# Mutating a nanobody against a gamma-butyrobetaine hydroxylase-like domain

The target is gamma-butyrobetaine hydroxylase-like N-terminal domain-containing protein.

Target sequence: MSIGNPQPTSLNARTQSRVLEVAFDDGKEFSLPFELLRVSSPSAEVRGHGPGQETLQTGKRDVGIVGIEPVGNYAIKPIFSDQHSSGIFTWDYLYWLGENQAQVWQEYLEKLQAAGFAGETGRDAPMPVKGGGSCGTKH

Starting nanobody, numbered sequentially rather than by an antibody scheme: EVQLVESGGGLVQPGRSLTLSCAASGFTLSISFMGWYRQAPGKQRELVAAILNRLIIHADSVKGRFTISRDNAKNSIYLQMNSLRPEDTALYYCAARGASPDSPFYWGQGTQVTVSS

The predicted pose of the binder on its target:
């Protein structure tokens, strides 16, 4: 019985349309683009270890999901075709993305523009070279 | 000792059906996840279908053709594979995990499915 937050009942990664379809027990159904999931991954690679440490993700227009691993009873870990597999997407986060995907996408495009990419060219640009640290940036 | 025992693989003609089964034993905690993965030569292992509590997961390539089911009394899952295609040829592995977030994934030895045409 779901007494608290909505729980998923169906999950399918549609490879040709590049969307993750997810249905919840409150009747909501979302189609979440793989690129949105990849650039919004709740992983250290993307978010760093605190506010202001996020790494802008580029070159992810055509990313796929090639596998899905469960994490406990509360999340999945998608395995993306660019070998990113460190993002743990909780049911609450997937639901929030479903309800807010237009806003999240717009914020991503604004980050690309602020970083100097014209239009949508950052979606095709290779990832910037990072310094040698595993956390944050070094020069 | 945790064991996963698969059965039901074999050589079949395209368009035919097979049922795979996997029985789990030796878990000290309730099993929250059971599923089927497959690995074709030269490809990475991929999730085919799984049950995580009430959540049913299917790979896109098998949705509508494969049906996963579970018998909780026997700690067993089944994969009904209909309308088999040559691209379904692979070694099929059963996988399971207990309810704890720290529970490891356990894997069976695999059962071969070959769809010849």
């Amino acid at each position: 019985m779901s007494i608290g937050n909505p729980q998923p009942t169906s999950l399918n990664a549609r490879t040709q349309s590049r969307v993750l379809e997810v249905a919840f027990d409150d009747g909501k159904e979302f189609s979440l683009p793989f690129e949105l999931l990849r650039v919004s991954s709740p992983s250290a690679e993307v978010r760093g270890h605190g506010p202001g440490q996020e790494t802008l993700q580029t070159g992810k227009r055509d990313v796929g999901i090639v596998g899905i691993e469960p994490v406990g009873n509360y999340a999945i870990k998608p395995i993306f075709s660019d070998q990113h597999s460190s993002g743990i997407f909780t049911w609450d986060y997937l639901y929030w993305l479903g309800e807010n995907q237009a806003q999240v996408w717009q914020e991503y495009l604004e980050k690309l523009q602020a970083a100097g990419f014209a239009g949508e060219t950052g979606r095709d640009a290779p990832m910037p070279v990072k310094g040698g640290g595993s956390c944050g940036t070094k020069h | 000792e945790v064991q996963l025992v698969e059965s039901g693989g074999g050589l079949v003609q395209p368009g035919r059906s097979l049922t795979l089964s996997c029985a789990a034993s030796g878990f000290t905690l309730s099993i929250s996840f059971m599923g089927w993965y497959r690995q074709a030569p030269g490809k990475q292992r991929e999730l085919v279908a799984a049950i995580l509590n009430r959540l049913i997961i299917h790979a896109d390539s098998v949705k509508g053709r494969f049906t996963i089911s579970r018998d909780n009394a026997k700690n067993s899952i089944y994969l009904q594979m209909n309308s088999l295609r040559p691209e379904d040829t692979a070694l099929y592995y059963c996988a399971a995990r207990g309810a704890s977030p720290d529970s490891p994934f356990y894997w069976g030895q695999g059962t071969q499915v070959t769809v010849s045409s």

All structures and outcomes below are computed predictions, and none has been checked by measurement.

## Design 1: F33Y and F105S

Mutating the binder with F33Y in CDR1 and F105S in CDR3 is predicted to be neutral, so the starting sequence remains the incumbent, the best design so far. Both phenylalanines rest against target P70. Tyrosine preserves that contact, while the small serine finds no lasting partner. The F105 packing may be worth little, or the two mutations may offset each other.

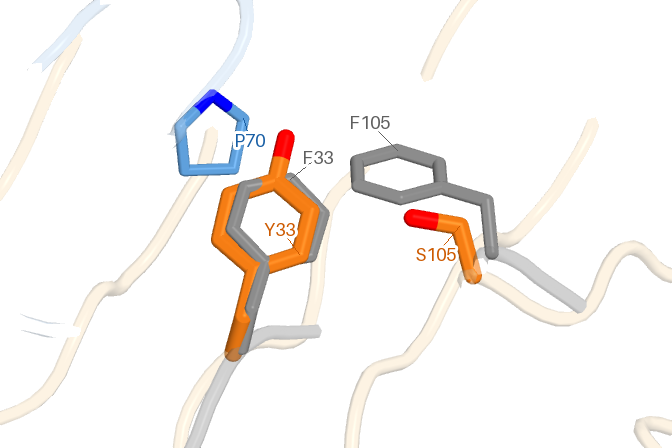
F33Y and F105S beside target P70, with old side chains in gray, new ones in orange and target residues in blue. Only one of the repeated predictions is pictured each time, with dashes for its possible hydrogen bonds; the discussion ignores those that don't recur across predictions.

## Design 2: I56S

I56S, in CDR2, is predicted to be deleterious and is dropped. The isoleucine's backbone hydrogen-bonds to the backbone of target strand residues T9 and L11, whereas the serine variant cannot be placed reliably. Isoleucine favors an extended conformation, so its side chain may help hold this pairing in shape.

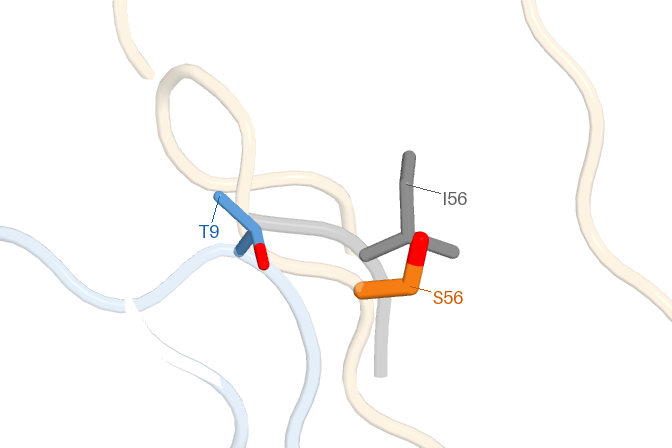
I56S next to target T9.

## Design 3: F33Y and L55D

Combining F33Y with the CDR2 mutation L55D is predicted to be deleterious, and the incumbent stands. Binder L55 lies against target P8, T9, S10, L11 and W91, and F33 against target P70. The variant has no dependable binding geometry. Burying a carboxylate in the leucine's largely nonpolar site is a plausible cause, although L55D is not tested alone.

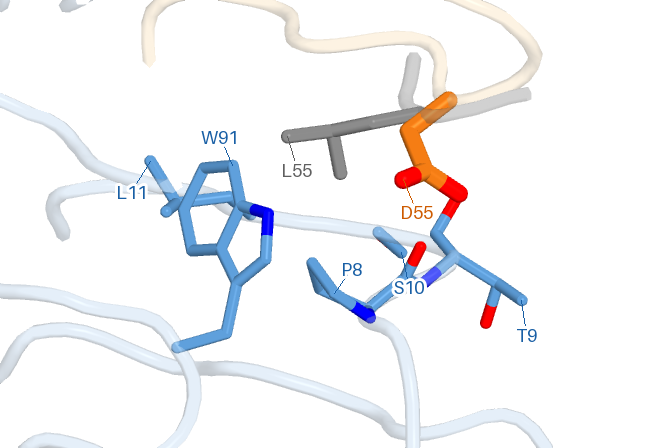
L55D, laid onto the incumbent's pose, among target P8, T9, S10, L11 and W91.

## Design 4: F105Y

F105Y, in CDR3, is predicted to be beneficial and becomes the incumbent. Where phenylalanine leans on target P70, tyrosine hydrogen-bonds to that residue's backbone. The added hydroxyl probably accounts for the gain by giving the proline's carbonyl a donor. The improvement comes even though binder K63 now sits near the similarly charged target R14.

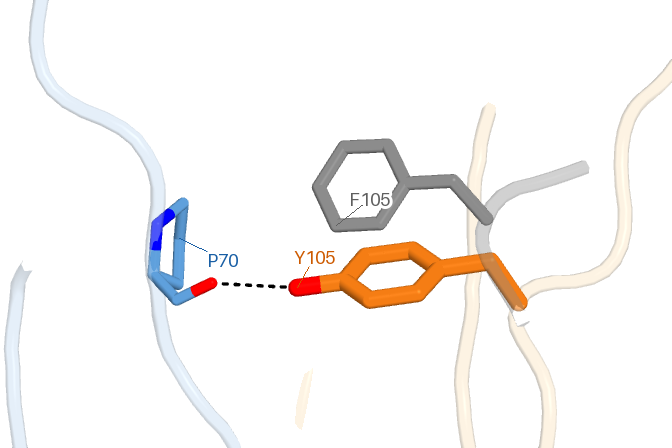
F105Y beside target P70.

## Design 5: L55A

L55A is predicted to be strongly deleterious and is discarded. With alanine at this CDR2 position, the model settles on no clear arrangement of the complex. A methyl group presumably cannot fill the space that leucine occupies between target W91 and the stretch from P8 to L11.

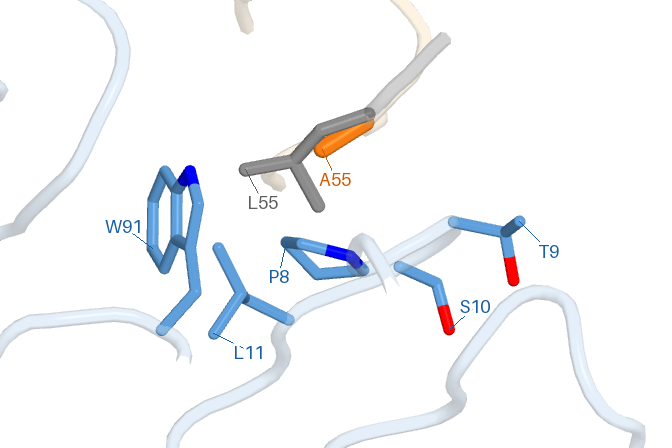
L55A with target residues P8 to L11 and W91.

## Design 6: F33G and L52K

Together, F33G in CDR1 and L52K in CDR2 are predicted to be highly deleterious, and neither is kept. In the incumbent, F33 contacts target P70, and L52 contacts target N73 and W91. The variant's placement is uncertain. Glycine removes a ring and lysine brings charge to an aromatic surface, so either could be responsible.

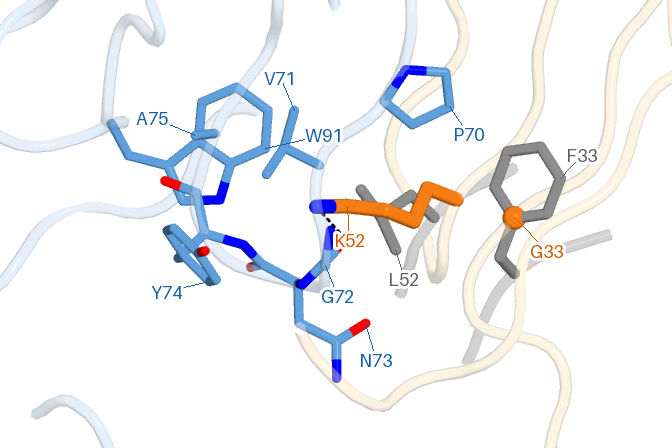
L52K and F33G near target residues P70 to A75 and W91.

## Design 7: I56L and I57Y

The adjacent CDR2 mutations I56L and I57Y are predicted to be strongly deleterious, leaving the incumbent in place. Binder I56 pairs with the backbone of target T9 and L11, and I57 lies against target L11. No trustworthy complex emerges once they are replaced. Losing beta-branching may loosen the strand, or tyrosine may be too bulky here.

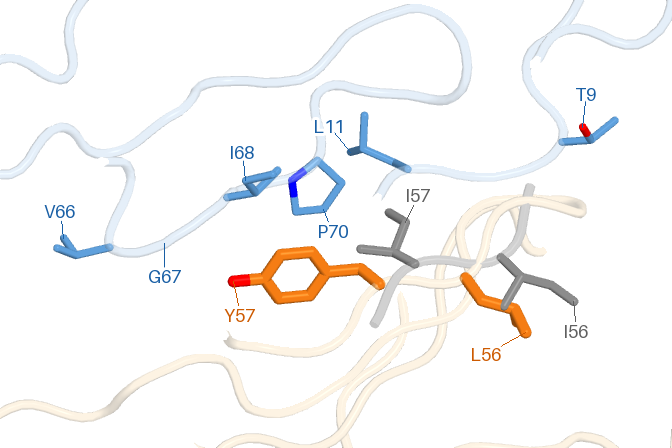
I57Y and I56L with target T9, L11, V66, G67, I68 and P70.

## Design 8: L55F

L55F is predicted to be deleterious by a wide margin and is set aside. The leucine's fit against target P8 to L11 and W91 gives way to a poorly defined complex. Phenylalanine is also hydrophobic, which suggests that this site selects for size and shape too.

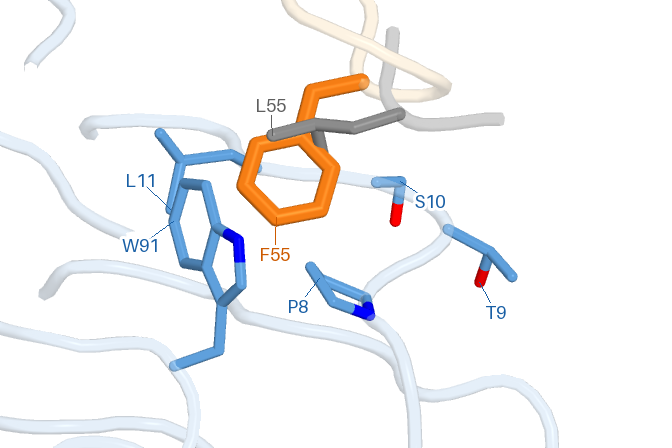
L55F among target P8, T9, S10, L11 and W91.

## Design 9: L55F and H58Y

Pairing L55F with H58Y, also in CDR2, is predicted to be strongly deleterious, so the incumbent holds. Binder H58 makes a backbone hydrogen bond to target N12, just along the strand from the leucine's site. The variant is too uncertain to assign contacts. L55F alone suffices for a large loss, so this says little about tyrosine at position 58.

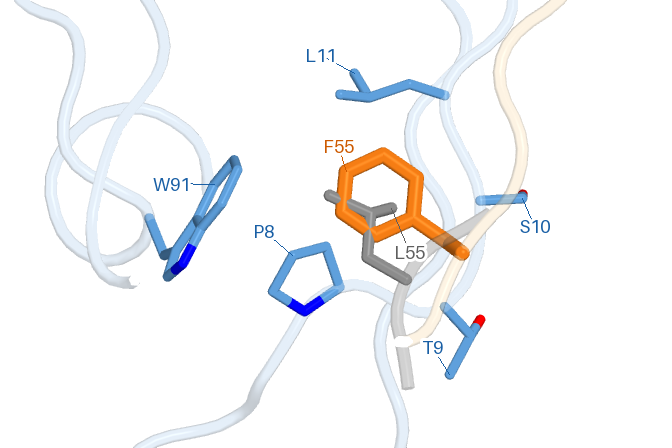
L55F beside target residues P8 to L11 and W91.

## Design 10: F33Y and Y105F

F33Y with the reversion Y105F is predicted to be highly deleterious and is not adopted. The reversion removes the hydroxyl that appears to bond to the backbone of target P70, the residue F33 also touches. That may contribute, but it does not fully explain why the binder can no longer be positioned reliably, since the starting design also has F105.

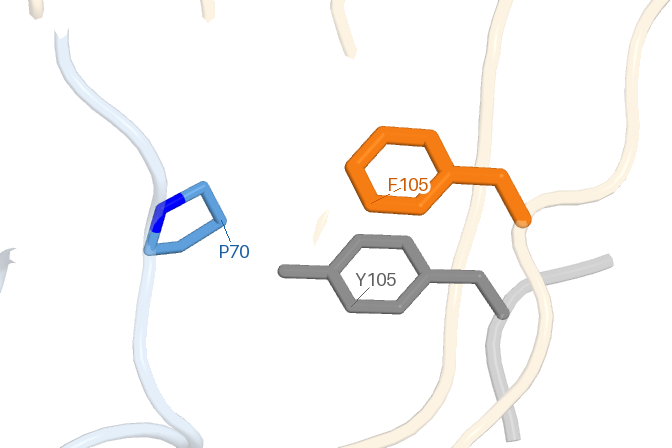
Y105F next to target P70.

## Design 11: L55S

L55S is predicted to be strongly deleterious, and leucine stays. The model gives no credible placement for the variant. Serine is small and polar, and probably leaves uncovered the surfaces of target P8, L11 and W91 that leucine shields.

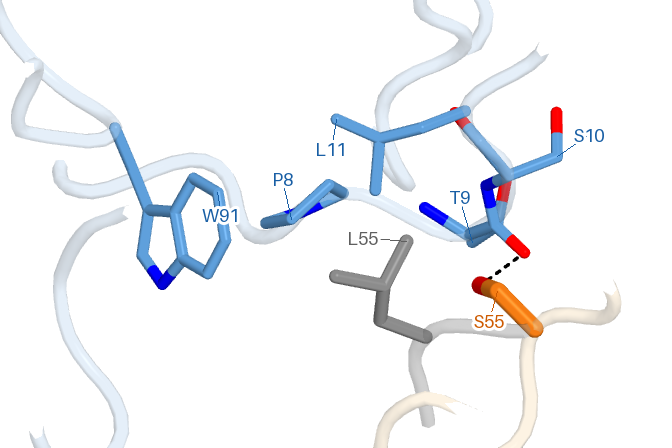
L55S with target P8, T9, S10, L11 and W91.

## Design 12: H58Q and R97K

H58Q in CDR2 and R97K in CDR3 are jointly predicted to be beneficial, and they join F105Y in the incumbent. Q58 retains the backbone hydrogen bond to target N12 and adds main-chain pairing with target L11. R97 hydrogen-bonds to target N73 and to the backbone of G72, which it also lies against, whereas K97 rests on target P70.

Elsewhere, binder L52 trades target N73 for P70, binder K63 exchanges contact with target N12 for a salt bridge to E21, and binder S32 loses its hydrogen bond to target N73. Fuller strand pairing and packing around the proline may outweigh the lost loop contacts, but neither mutation can be credited separately.

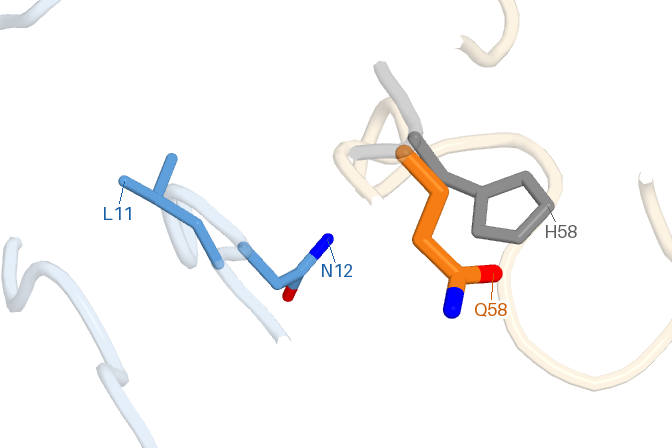
H58Q alongside target L11 and N12.

## Design 13: L55F

On the updated incumbent, L55F is again predicted to be strongly deleterious and is rejected. Leucine still occupies the site formed by target P8 to L11 and W91, and phenylalanine again leaves the binding mode unresolved. The neighboring adjustments do not seem to make the site more tolerant of a ring.

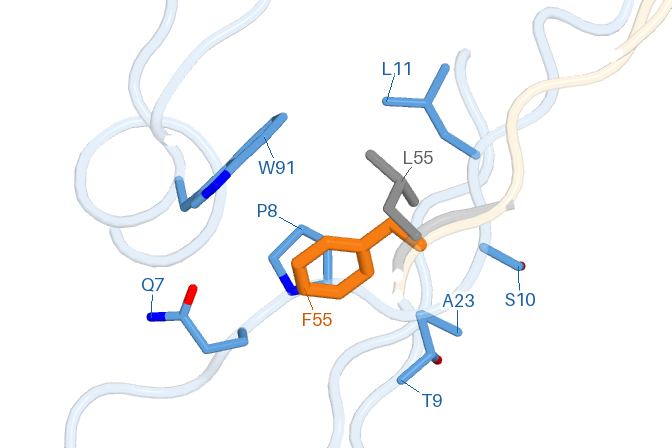
L55F, laid onto the incumbent's pose, with target Q7 to L11, A23 and W91.

## Design 14: F33Y and A99E

F33Y with the CDR3 mutation A99E is predicted to be beneficial, and both are carried forward. Y33 sits against target P70 as phenylalanine does, and residue 99 only grazes target G72 and N73, whether alanine or glutamate. The contacts do not explain the gain or show which mutation supplies it.

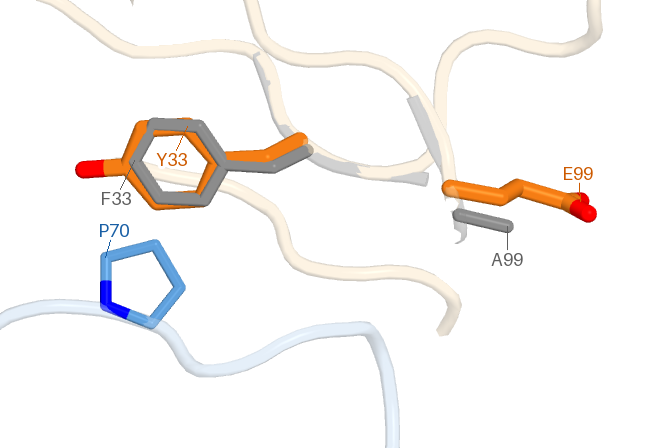
A99E and F33Y, shown with target P70.

## Design 15: L55I and Y105K

L55I in CDR2 plus Y105K in CDR3 is predicted to be highly deleterious, and the incumbent is unchanged. Isoleucine keeps most of the leucine's contacts but loses target T9. Y105 by now only brushes target E69 and P70, while K105 lies against E69 and forms a salt bridge with it.

Binder Q58 and D60 gain backbone pairing with target A13, and Q58 swaps its hydrogen bond to target N12 for packing. Binder R54 loses its salt bridge to target D25. The new contacts apparently fail to compensate for what is disturbed.

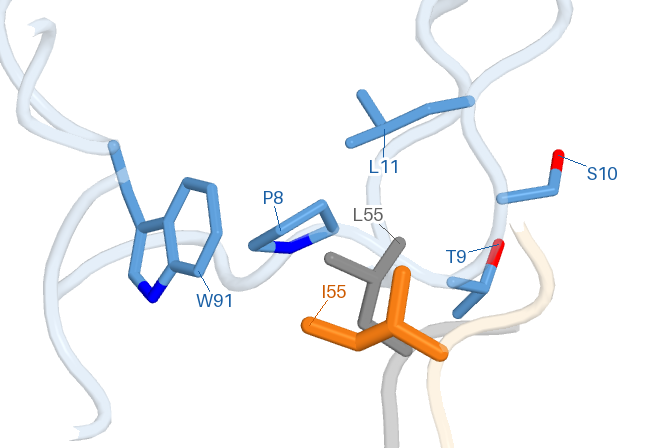
L55I among target P8, T9, S10, L11 and W91.

## Design 16: R54Q and K97N

R54Q in CDR2 and K97N in CDR3 are predicted to be strongly deleterious as a pair and are dropped. Glutamine cannot replace the arginine's salt bridge to target D25, and asparagine may be too short to reach target P70 as lysine does. With no reliable structure for the variant, either loss remains a possible cause.

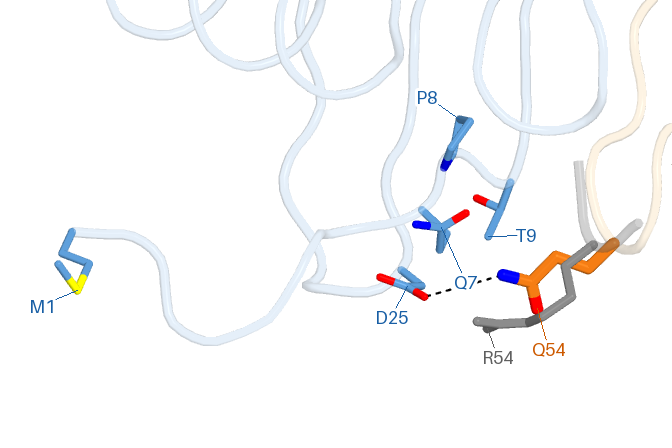
R54Q near target M1, Q7, P8, T9 and D25.

## Design 17: L55I and I56V

The CDR2 mutations L55I and I56V are predicted to be severely deleterious, so neither is retained. V56 preserves the backbone pairing with target T9 and L11, but I55 again misses T9, and binder Q58 again loses its hydrogen bond to target N12. These recurring losses suggest that isoleucine's branching fits poorly at position 55, though L55I is never tested alone.

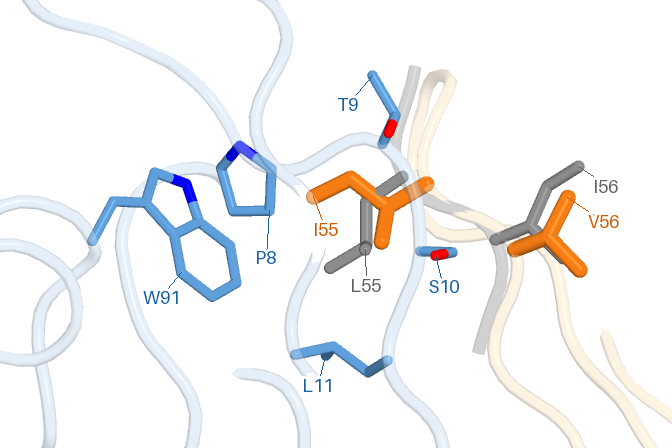
L55I and I56V with target residues P8 to L11 and W91.

## Design 18: Y105K

Alone, Y105K is predicted to be strongly deleterious, and tyrosine stays. Lysine replaces a glancing contact with target E69 and P70 by a salt bridge to E69, while binder K97 loses its contact with target P70. An exposed salt bridge may be worth less than the CDR3 arrangement that tyrosine supports. This mutation could by itself account for a large loss in design 15.

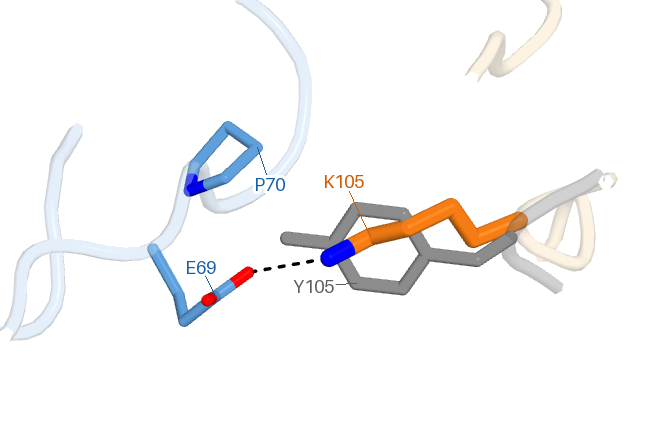
Y105K beside target E69 and P70.

## The best design: F33Y, H58Q, R97K, A99E and F105Y

Design 14 is the best overall. It is predicted to be far better than the start, with moderate confidence in its modelled interface.

Its sequence: EVQLVESGGGLVQPGRSLTLSCAASGFTLSISYMGWYRQAPGKQRELVAAILNRLIIQADSVKGRFTISRDNAKNSIYLQMNSLRPEDTALYYCAAKGESPDSPYYWGQGTQVTVSS

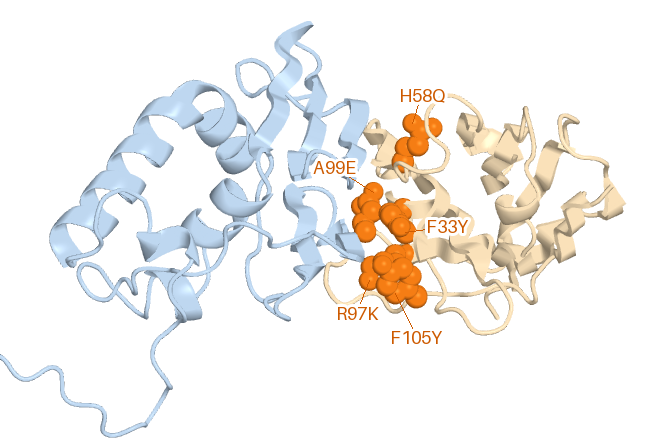
The whole final complex, with the target in pale blue, the binder in pale orange and side chains that differ from the start as orange spheres.

## What this target wants from a binder

The predictions favor a CDR2 that pairs with the target strand from T9 to N12, using the backbones of binder I56 and Q58, with isoleucine retained at 56 and 57. The clearest preference is for leucine at binder position 55, against target P8 to L11 and W91. Alanine, serine and phenylalanine each do much worse there, and every combination containing aspartate or isoleucine also loses.

Target P70 anchors another patch, covered by binder Y33, L52 and K97, all of which offer nonpolar surface. Nearby, binder position 105 favors tyrosine over phenylalanine or lysine, despite its light contact in the best design. Charged binder residues complete the modelled interface: R54 pairs with target D25, and framework residues D60 and K63 with target R14 and E21, respectively, though none is tested individually.

The predictions argue against reshaping binder L55, putting small or charged residues in place of the hydrophobic contacts, and giving up Y105 for a salt bridge to target E69.